# An antibody interface on the ferric uptake regulation protein

The binder, an antibody Fv, covers a charged helix of the ferric uptake regulation protein, the loop that follows it and a neighbouring patch of mostly hydrophobic side chains. All complexes here are computer models, and the outcomes drawn from them are predictions, not measurements.

Target sequence: MRMTEQRRVIARVLDGADDHPDVEELYRRSVEVDPKISISTVYRTVRLFEDIGIIERHDFRDGRSRYETVPEEHHDHLIDLKTGQVIEFHSAEIEALQERIAREHGFRLVDHRLELYGIPLKKGDA

Starting Fv: VH: EVQLVESGGGLVQPGGSLRLSCAASGFTFSKYYMNWVRQAPGKGLEWVGQIRTKSNGYTTHYAESVKGRFTISRDDSKNSLYLQMNSLKTEDTAVYYCARRRDPTTSLDYWGQGTTVTVSS VL: DIVMTQTPLSLSVTPGQPASISCKSSQSLLSRFFLIKLNWVLQKPGQSPQRLIYELSKRDSGVPDRFSGSGSGTDFTLKISRVEAEDVGVYYCMQSFKLPTFGQGTKLEIK

Backbone model:
């Protein structure tokens, strides 16, 4: 991802946000720093950050999307059925799918728990 | 134009108390985190503490050297920041600056002119 | 706390010559949004501190382009390509990654 000067401004606004601003509020804060920033630049930049998994979009029934930073310590669990060992992991693709499924059923995903259960694979053909 | 004007400095004995004020103008004071930074004579800058905005519950943070003795408050209707200093020590002798920042991850972009506190017996 | 260490603490420069000030942090100042939270503050003689550079390399309004900031996540440099008389003062690096902390300051004087 290329960090243009305008993207740096929007990143600064997001990095400092401790609330859940919508795009209009992000835009207002961004133009205070650089008046040349357009709302479409804000949208595109927020989508880039969402795609790489450092912010989450929250859609409300009032038609406004709000954004928050993904918690750094959010992990899912893979359980080894033979030993009971728990392996923590994170997948942005799985999280995006979960959010889409919730939206398709008319829900904003607030939280989730994913537990996978498996057995270890054998080392290669050896 | 942005202005920050500190006042309330003076001479006080060790163990005494003093209240500093910072009057703000030229910006939306209620949207900014406000900070105190001090500078002992002939020394460098030392951050003292911060107060957040109403939307963040006016939470405060302090340097370890002043925790428990200093209290930061603000009055958004008066565009004013305050520093209540209790149990003062000679080490607290400094010029005290107020400074603003937009949020907890941005720099201090404007500084006042400072007010001098001297703690001496 | 993040410790900020400046070198040198004092610098004497002939007018028109370059100057360089180093700052090291005890931990990375790189945010998860790819911003480096390192700033430079200048205190001219008899004046209050003022922001010079923020976000590693961004010059504040009115700061001449002879000032430049660079660095990595822990090692930072302020350069003045040609020192002028108005540049005298004390330069502080400051991190804004967490609650602010400052370097010791570097006093710049003209020979």
């Amino acid at each position: 991802m290329r960090m243009t000067e305008q993207r740096r401004v929007i990143a600064r606004v997001l990095d400092g946000a401790d609330d859940h601003p919508d795009v209009e509020e992000l835009y207002r804060r961004s133009v205070e720093v650089d008046p040349k920033i357009s709302i479409s630049t804000v949208y595109r930049t927020v989508r880039l950050f969402e795609d790489i998994g450092i912010i989450e979009r929250h859609d409300f029934r009032d038609g406004r999307s709000r954004y928050e930073t993904v918690p750094e310590e959010h992990h899912d669990h893979l359980i080894d059925l033979k030993t009971g060992q728990v392996i923590e992991f994170h997948s942005a693709e799985i999280e995006a799918l979960q959010e889409r499924i919730a939206r398709e059923h008319g829900f904003r995903l607030v939280d989730h728990r994913l537990e996978l259960y498996g057995i270890p694979l054998k080392k290669g053909d050896a | 134009e942005v202005q920050l004007v500190e006042s309330g400095g003076g001479l006080v004995q060790p163990g005494g108390s003093l209240r500093l004020s910072c009057a703000a103008s030229g910006f939306t004071f209620s949207k900014y985190y406000m900070n105190w930074v001090r500078q002992a004579p002939g020394k460098g800058l030392e951050w003292v503490g911060q107060i957040r905005t109403k939307s963040n519950g006016y939470t405060t943070h302090y340097a370890e050297s002043v925790k428990g003795r200093f209290t930061i408050s603000r009055d958004d209707s008066k565009n004013s920041l305050y520093l209540q200093m209790n149990s003062l020590k000679t080490e607290d002798t400094a010029v005290y600056y107020c400074a603003r920042r937009r949020d907890p991850t941005t720099s201090l972009d404007y500084w006042g002119q400072g007010t001098t506190v001297t703690v001496s017996s | 706390d993040i410790v900020m260490t400046q070198t040198p603490l004092s610098l004497s420069v002939t007018p028109g010559q370059p100057a360089s000030i180093s700052c090291k942090s005890s931990q990375s100042l790189l945010s998860r949004f790819f911003l480096i939270k390192l700033n430079w503050v200048l205190q001219k003689p008899g004046q209050s501190p003022q922001r010079l550079i923020y976000e590693l390399s961004k010059r504040d309004s009115g700061v001449p382009d002879r000032f430049s900031g660079s660095g990595s996540g822990t090692d930072f440099t302020l350069k003045i390509s040609r020192v002028e008389a108005e540049d005298v003062g004390v330069y502080y690096c400051m991190q804004s990654f967490k609650l602010p902390t400052f370097g010791q300051g570097t006093k710049l004087e003209i020979k």

HC and LC mark the binder's heavy and light chains, and residues without either label belong to the target. Numbering runs sequentially along each chain. Each candidate is made from, and compared with, the best design so far, called the baseline.

## The helix face and its rim

What does LC S31Y do in CDR-L1?

Prediction: The candidate is inferior by the score and is dropped. LC Ser31 hydrogen-bonds to Asp15 on the target helix, whereas the tyrosine variant cannot be placed reliably. Both side chains carry a hydroxyl, but tyrosine holds it beyond a large ring, probably too far out to make the same bond.

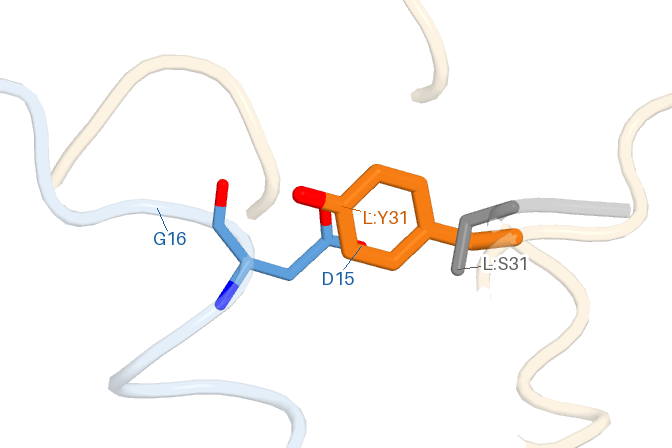
LC S31Y is overlaid on the earlier pose, with the old side chain gray, the new one orange and target Asp15 and Gly16 blue. Dashes in these pictures mark polar contacts in a single prediction; only those that persist from model to model count as bonds in the text.

How does HC T105V + LC F33Y, in CDR-H3 and CDR-L1, compare?

Prediction: The pair is predicted to be tolerated, with no clear gain, so the baseline stays. HC Thr105 rests against Asp15, while its valine replacement lies against Arg12. LC Tyr33 keeps the phenylalanine's contacts with Leu14, Asp15, Phe49, Ile54 and Ile55, adding Ala11 and a hydrogen bond to Thr69. This pocket seems to accept either ring, though the mutations could offset each other.

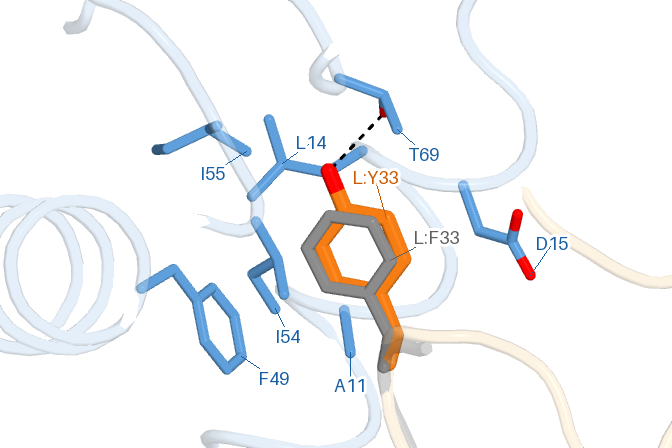
LC F33Y is shown among target Leu14, Phe49, Ile54, Ile55 and Thr69, with the old binder laid onto the new pose.

What follows from LC K58V in CDR-L2?

Prediction: The candidate is about level by the score and is not adopted. LC Lys58 forms a salt bridge with Glu5; valine gives that up and only grazes Arg12. The bridge appears to be worth little, as is common when water competes for both charges.

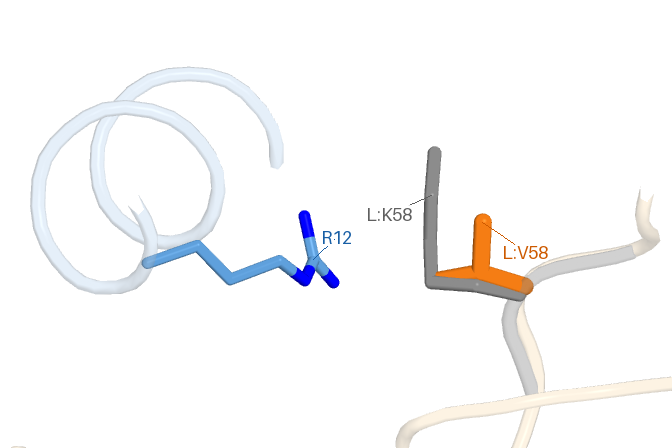
LC K58V appears beside target Arg12, with the old binder superimposed on the new pose.

What happens when LC F34L removes a ring from CDR-L1?

Prediction: The mutation is predicted to be advantageous and enters the baseline. LC Phe34 packs against Ile52, whereas leucine only brushes Met1, Met3 and Ile52. Elsewhere, LC Lys37 gains packing against Asp15. The lighter contacts do not themselves explain the gain, but a smaller hydrophobic side chain may let the loop settle better against the helix.

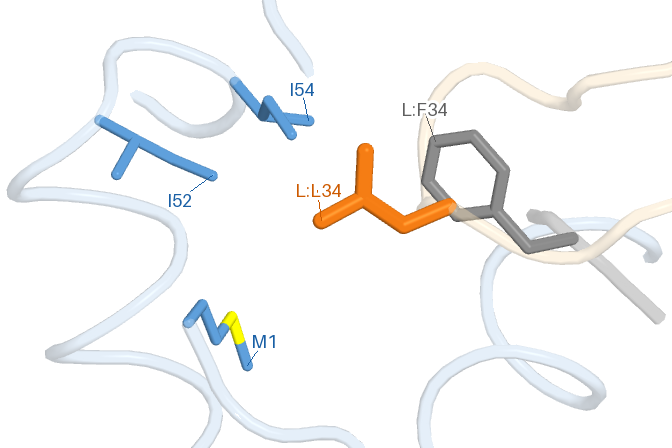
LC F34L is shown with target Met1, Ile52 and Ile54.

## CDR-H3 and the loops around it

How does the design respond to HC R102W in CDR-H3?

Prediction: It is far inferior by the score, and arginine stays. HC Arg102 has no consistent contact with the target, yet the tryptophan variant finds no dependable binding position. Contacts do not explain this; the arginine may support the loop's shape, or the bulky indole may distort it.

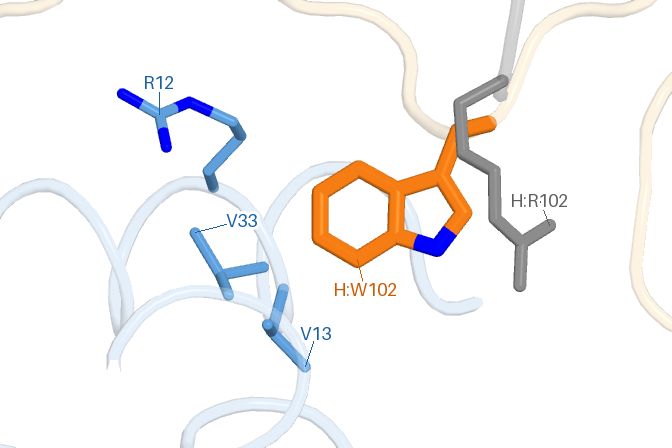
HC R102W is shown with target Arg12, Val13 and Val33.

What comes of HC D103N, one position along?

Prediction: This mutation is predicted to be severely damaging and is discarded. HC Asp103 lies against Gly16 at the end of the helix, and with asparagine the modelled complex becomes uncertain. The two side chains are nearly the same size, which suggests that the carboxylate's charge or hydrogen bonding matters, perhaps in organizing CDR-H3.

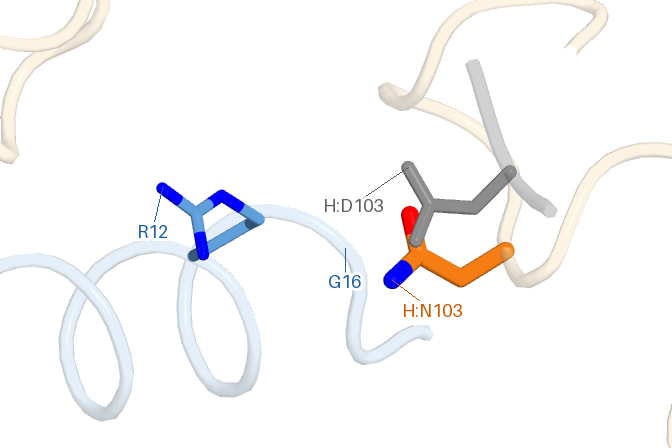
HC D103N appears with target Arg12 and Gly16.

Where does HC N56T + LC L35D, in CDR-H2 and CDR-L1, leave the design?

Prediction: The candidate is much inferior by the score and is set aside. In the baseline, HC Asn56 hydrogen-bonds to Asp18, and LC Leu35 nestles among Arg8, Ala11 and Arg12. The variant has no trustworthy pose. Despite the nearby arginines, aspartate may be costly to bury over Ala11, although losing the asparagine could also be responsible.

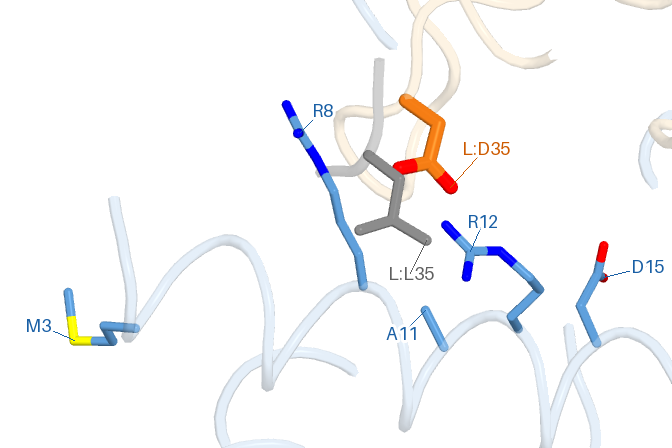
LC L35D is shown with target Met3, Arg8, Ala11, Arg12 and Asp15.

What is the effect of LC S31W + LC K58N, in CDR-L1 and CDR-L2?

Prediction: Together they are predicted to be highly damaging, and neither is kept. Beforehand, LC Ser31 bonds to Asp15, while LC Lys58 pairs with Glu5 and leans on Arg8; afterwards, the binder's placement is unclear. Tryptophan is the likelier cause, since tyrosine there was also unfavorable and the lysine could give way to valine, but this pair does not isolate it.

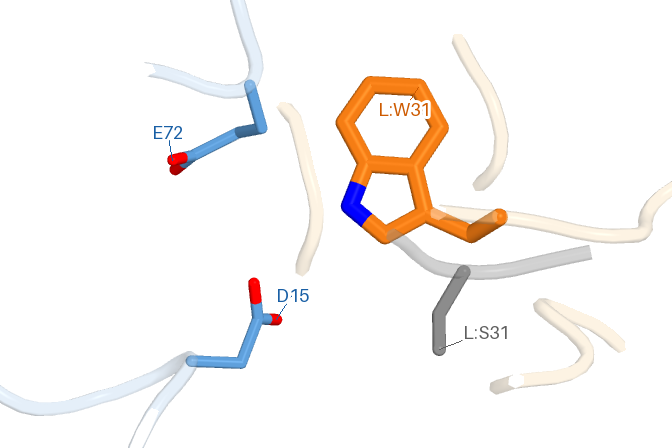
LC S31W appears with target Asp15 and Glu72.

How does HC T106K fare in CDR-H3?

Prediction: By the score it is far inferior, so threonine remains. HC Thr106 sits against Arg12, and no convincing complex emerges with lysine. A long, positive side chain could both crowd and repel that arginine.

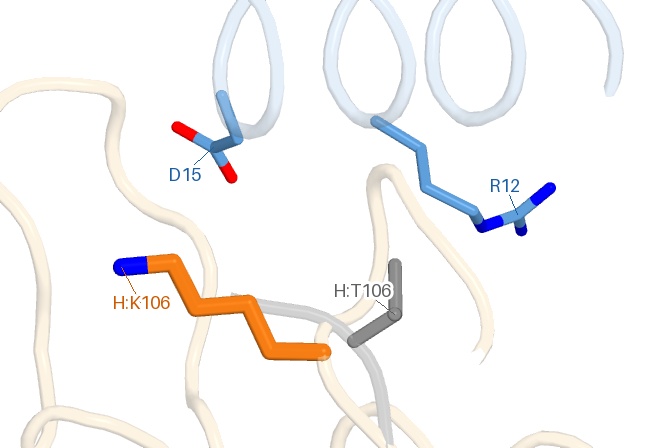
HC T106K is overlaid on the earlier pose beside target Arg12 and Asp15.

What does HC P104R + LC K58L do across CDR-H3 and CDR-L2?

Prediction: The candidate is superior by the score, and both mutations carry forward. HC Pro104 hardly reaches Gly16, but arginine extends to hydrogen-bond with the backbone of Ala17. LC Leu58 gives up the lysine's bridge to Glu5 while still packing against Arg8, and LC Leu34 gains contact with Ile54. The new backbone bond is a plausible contributor, though neither mutation is tested alone.

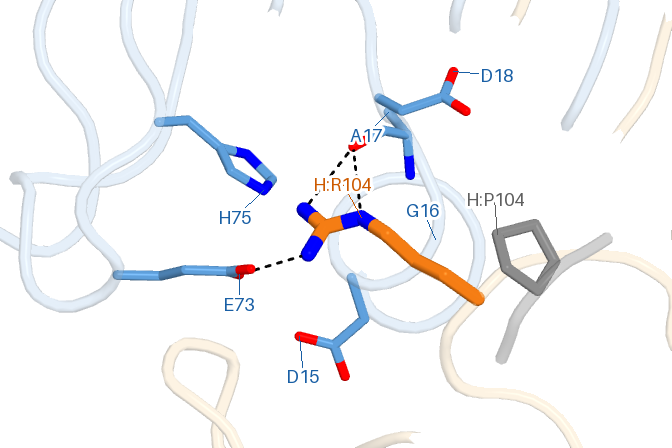
HC P104R is shown with target residues including Asp15, Gly16, Ala17 and Asp18.

## Charged side chains across the interface

What results from LC K37L in CDR-L1?

Prediction: The mutation is predicted to be damaging and is left behind. LC Lys37 packs against Asp15 and forms a salt bridge with it, whereas leucine makes no lasting target contact. The bond from HC Arg104 to the Ala17 backbone also disappears. This charge pair seems to help align the wider interface.

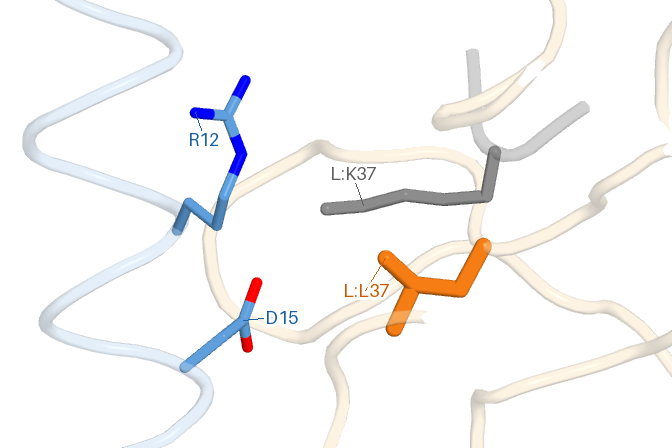
LC K37L appears with target Arg12 and Asp15.

How does LC R32L + LC L35K, which moves a positive charge along CDR-L1, turn out?

Prediction: It is greatly inferior by the score, and the baseline holds. LC Arg32 normally contacts Ile54 and Thr69, bonds to the Val70 backbone and pairs with Glu72, while LC Leu35 covers Arg8, Ala11 and Arg12. The variant cannot be positioned with confidence. Either change could explain this: leucine cannot make the arginine's polar bonds, and lysine would bring positive charge between two target arginines.

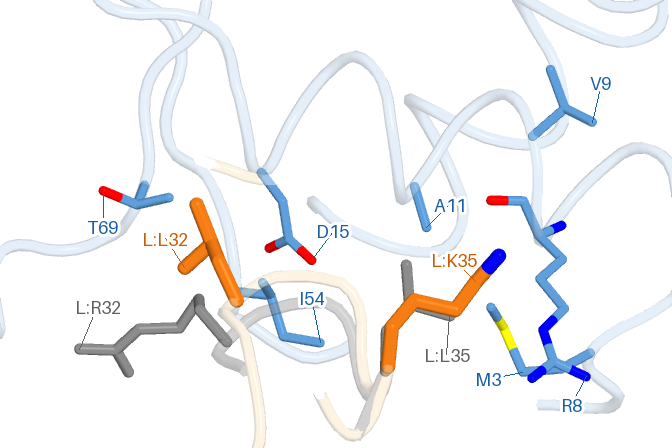
LC R32L + LC L35K is overlaid on the earlier pose near target Arg8, Ala11, Asp15, Ile54 and Thr69.

What does LC S57D change in CDR-L2?

Prediction: It is predicted to be advantageous and joins the baseline. LC Ser57 makes only glancing contact with Arg8, while aspartate forms a salt bridge with it. As this is the only mutation, the added charge pairing is the likely explanation, complementing a positive stretch of helix already engaged by LC Glu55.

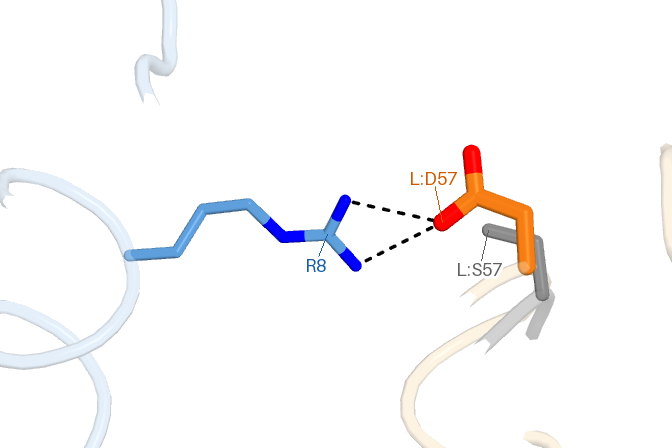
LC S57D is shown with target Arg8.

What about HC R52H + LC L58E, in CDR-H2 and CDR-L2?

Prediction: The combination is predicted to be strongly damaging and is not retained. HC Arg52 skims Asp18, and histidine keeps no regular contact. LC Glu58 preserves the leucine's packing against Arg8 and adds a salt bridge, but also sits close to the negative Glu5. Repulsion there may outweigh the bridge, or the HC arginine may matter more than its light contact suggests.

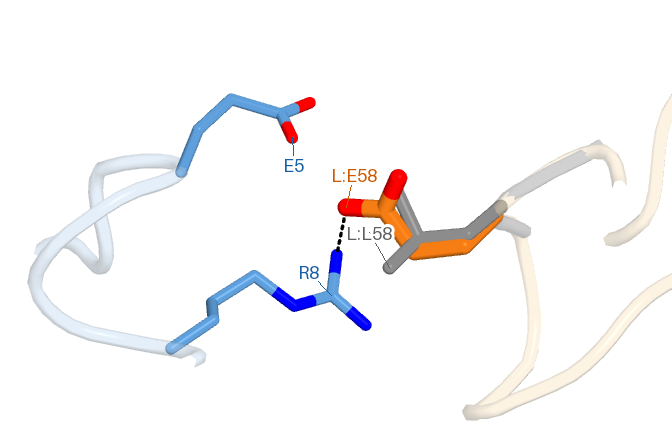
LC L58E appears with target Glu5 and Arg8, with the old binder laid onto the new pose.

## Where CDR-H3 and CDR-L1 meet the helix

What happens with HC D103Y + LC L35F, which adds a ring to each loop?

Prediction: The candidate is far inferior by the score and is dropped. HC Asp103 fits against Gly16 and LC Leu35 against Arg8, Ala11 and Arg12, but the aromatic pair yields no reliable arrangement. The rings may be too bulky. The earlier asparagine result suggests that losing the aspartate could suffice, so the phenylalanine's share is unknown.

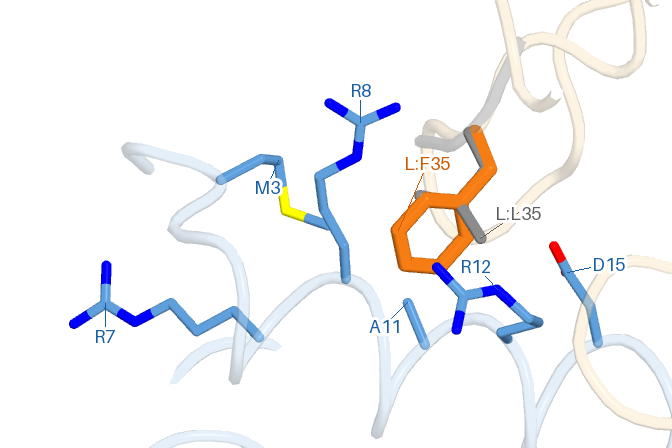
LC L35F is overlaid on the earlier pose near target Arg8, Ala11, Arg12 and Asp15.

How does HC T106Y in CDR-H3 compare with the baseline?

Prediction: Tyrosine is predicted to be very damaging and is not kept. Like threonine, it packs against Arg12, but its surroundings shift. HC Asn56 loses its bond to Asp18, HC Asp103 leaves Gly16, and HC Arg104 trades the Ala17 backbone for a salt bridge with Asp15. Taken with the lysine result, this suggests that a large side chain here displaces the heavy chain's loops.

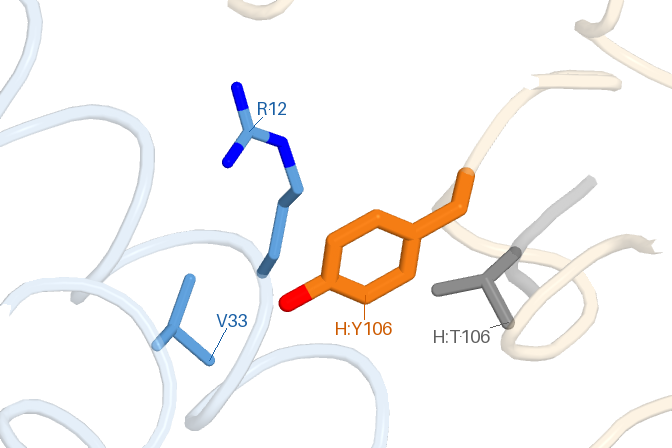
HC T106Y is shown with target Arg12 and Val33.

What follows from LC R32F + LC L35Y in CDR-L1?

Prediction: The pair is much inferior by the score, leaving the baseline unchanged. LC Arg32 hydrogen-bonds to Thr69 and the Val70 backbone and pairs with Glu72, none of which a phenyl ring can do. Tyrosine may also crowd the seat of LC Leu35 among Arg8, Ala11 and Arg12. The variant's pose is unresolved, and the two effects cannot be separated.

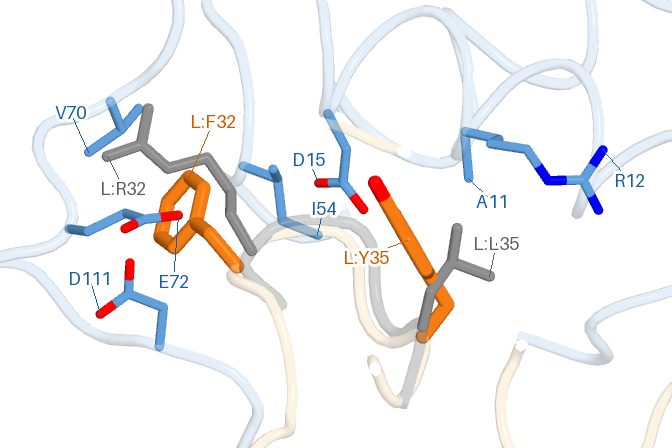
LC R32F + LC L35Y is overlaid on the earlier pose near target Ala11, Arg12, Ile54, Val70 and Glu72.

## The whole interface

The best design carries HC P104R + LC F34L + LC S57D + LC K58L. It is far superior to the start by the score, and its interface is modelled with confidence.

Final Fv: VH: EVQLVESGGGLVQPGGSLRLSCAASGFTFSKYYMNWVRQAPGKGLEWVGQIRTKSNGYTTHYAESVKGRFTISRDDSKNSLYLQMNSLKTEDTAVYYCARRRDRTTSLDYWGQGTTVTVSS VL: DIVMTQTPLSLSVTPGQPASISCKSSQSLLSRFLLIKLNWVLQKPGQSPQRLIYELDLRDSGVPDRFSGSGSGTDFTLKISRVEAEDVGVYYCMQSFKLPTFGQGTKLEIK

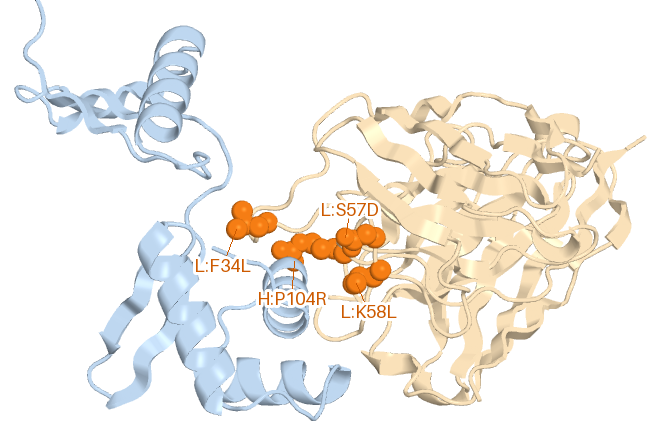
The final complex shows the target in pale blue and the binder in pale orange, with side chains that differ from the start as orange spheres.

The predictions favor a binder that matches the helix's charges. Acidic LC Glu55 meets Arg8 and Arg12, with LC Asp57 also engaging Arg8, while positive LC Lys37 and small, polar LC Ser31 hold Asp15. Beyond the helix, HC Tyr33 and HC Asn56 hydrogen-bond to Asp18. In the final model, HC Arg104 also pairs with Asp18 and bonds to the backbone of Asp15 and Ala17. On another side, LC Arg32 reaches Thr69, Val70 and Glu72.

For packing, they favor an aromatic ring at LC 33 in the pocket around Leu14, Phe49, Ile54 and Ile55, leucine over phenylalanine at LC 34, and compact HC Thr106 against Arg12. LC Leu35 is worth retaining over Ala11, though its replacements all come paired with other mutations. LC 58 accepts an aliphatic side chain and appears not to need a bridge to Glu5.

The predictions argue against bulky residues at LC 31 and HC 106, and against removing the charge of LC Lys37, HC Asp103 or HC Arg102, even though the last makes no steady target contact. Less certainly, they discourage a nonpolar residue at LC 32 and an acid at LC 58, where reaching Arg8 also means approaching Glu5.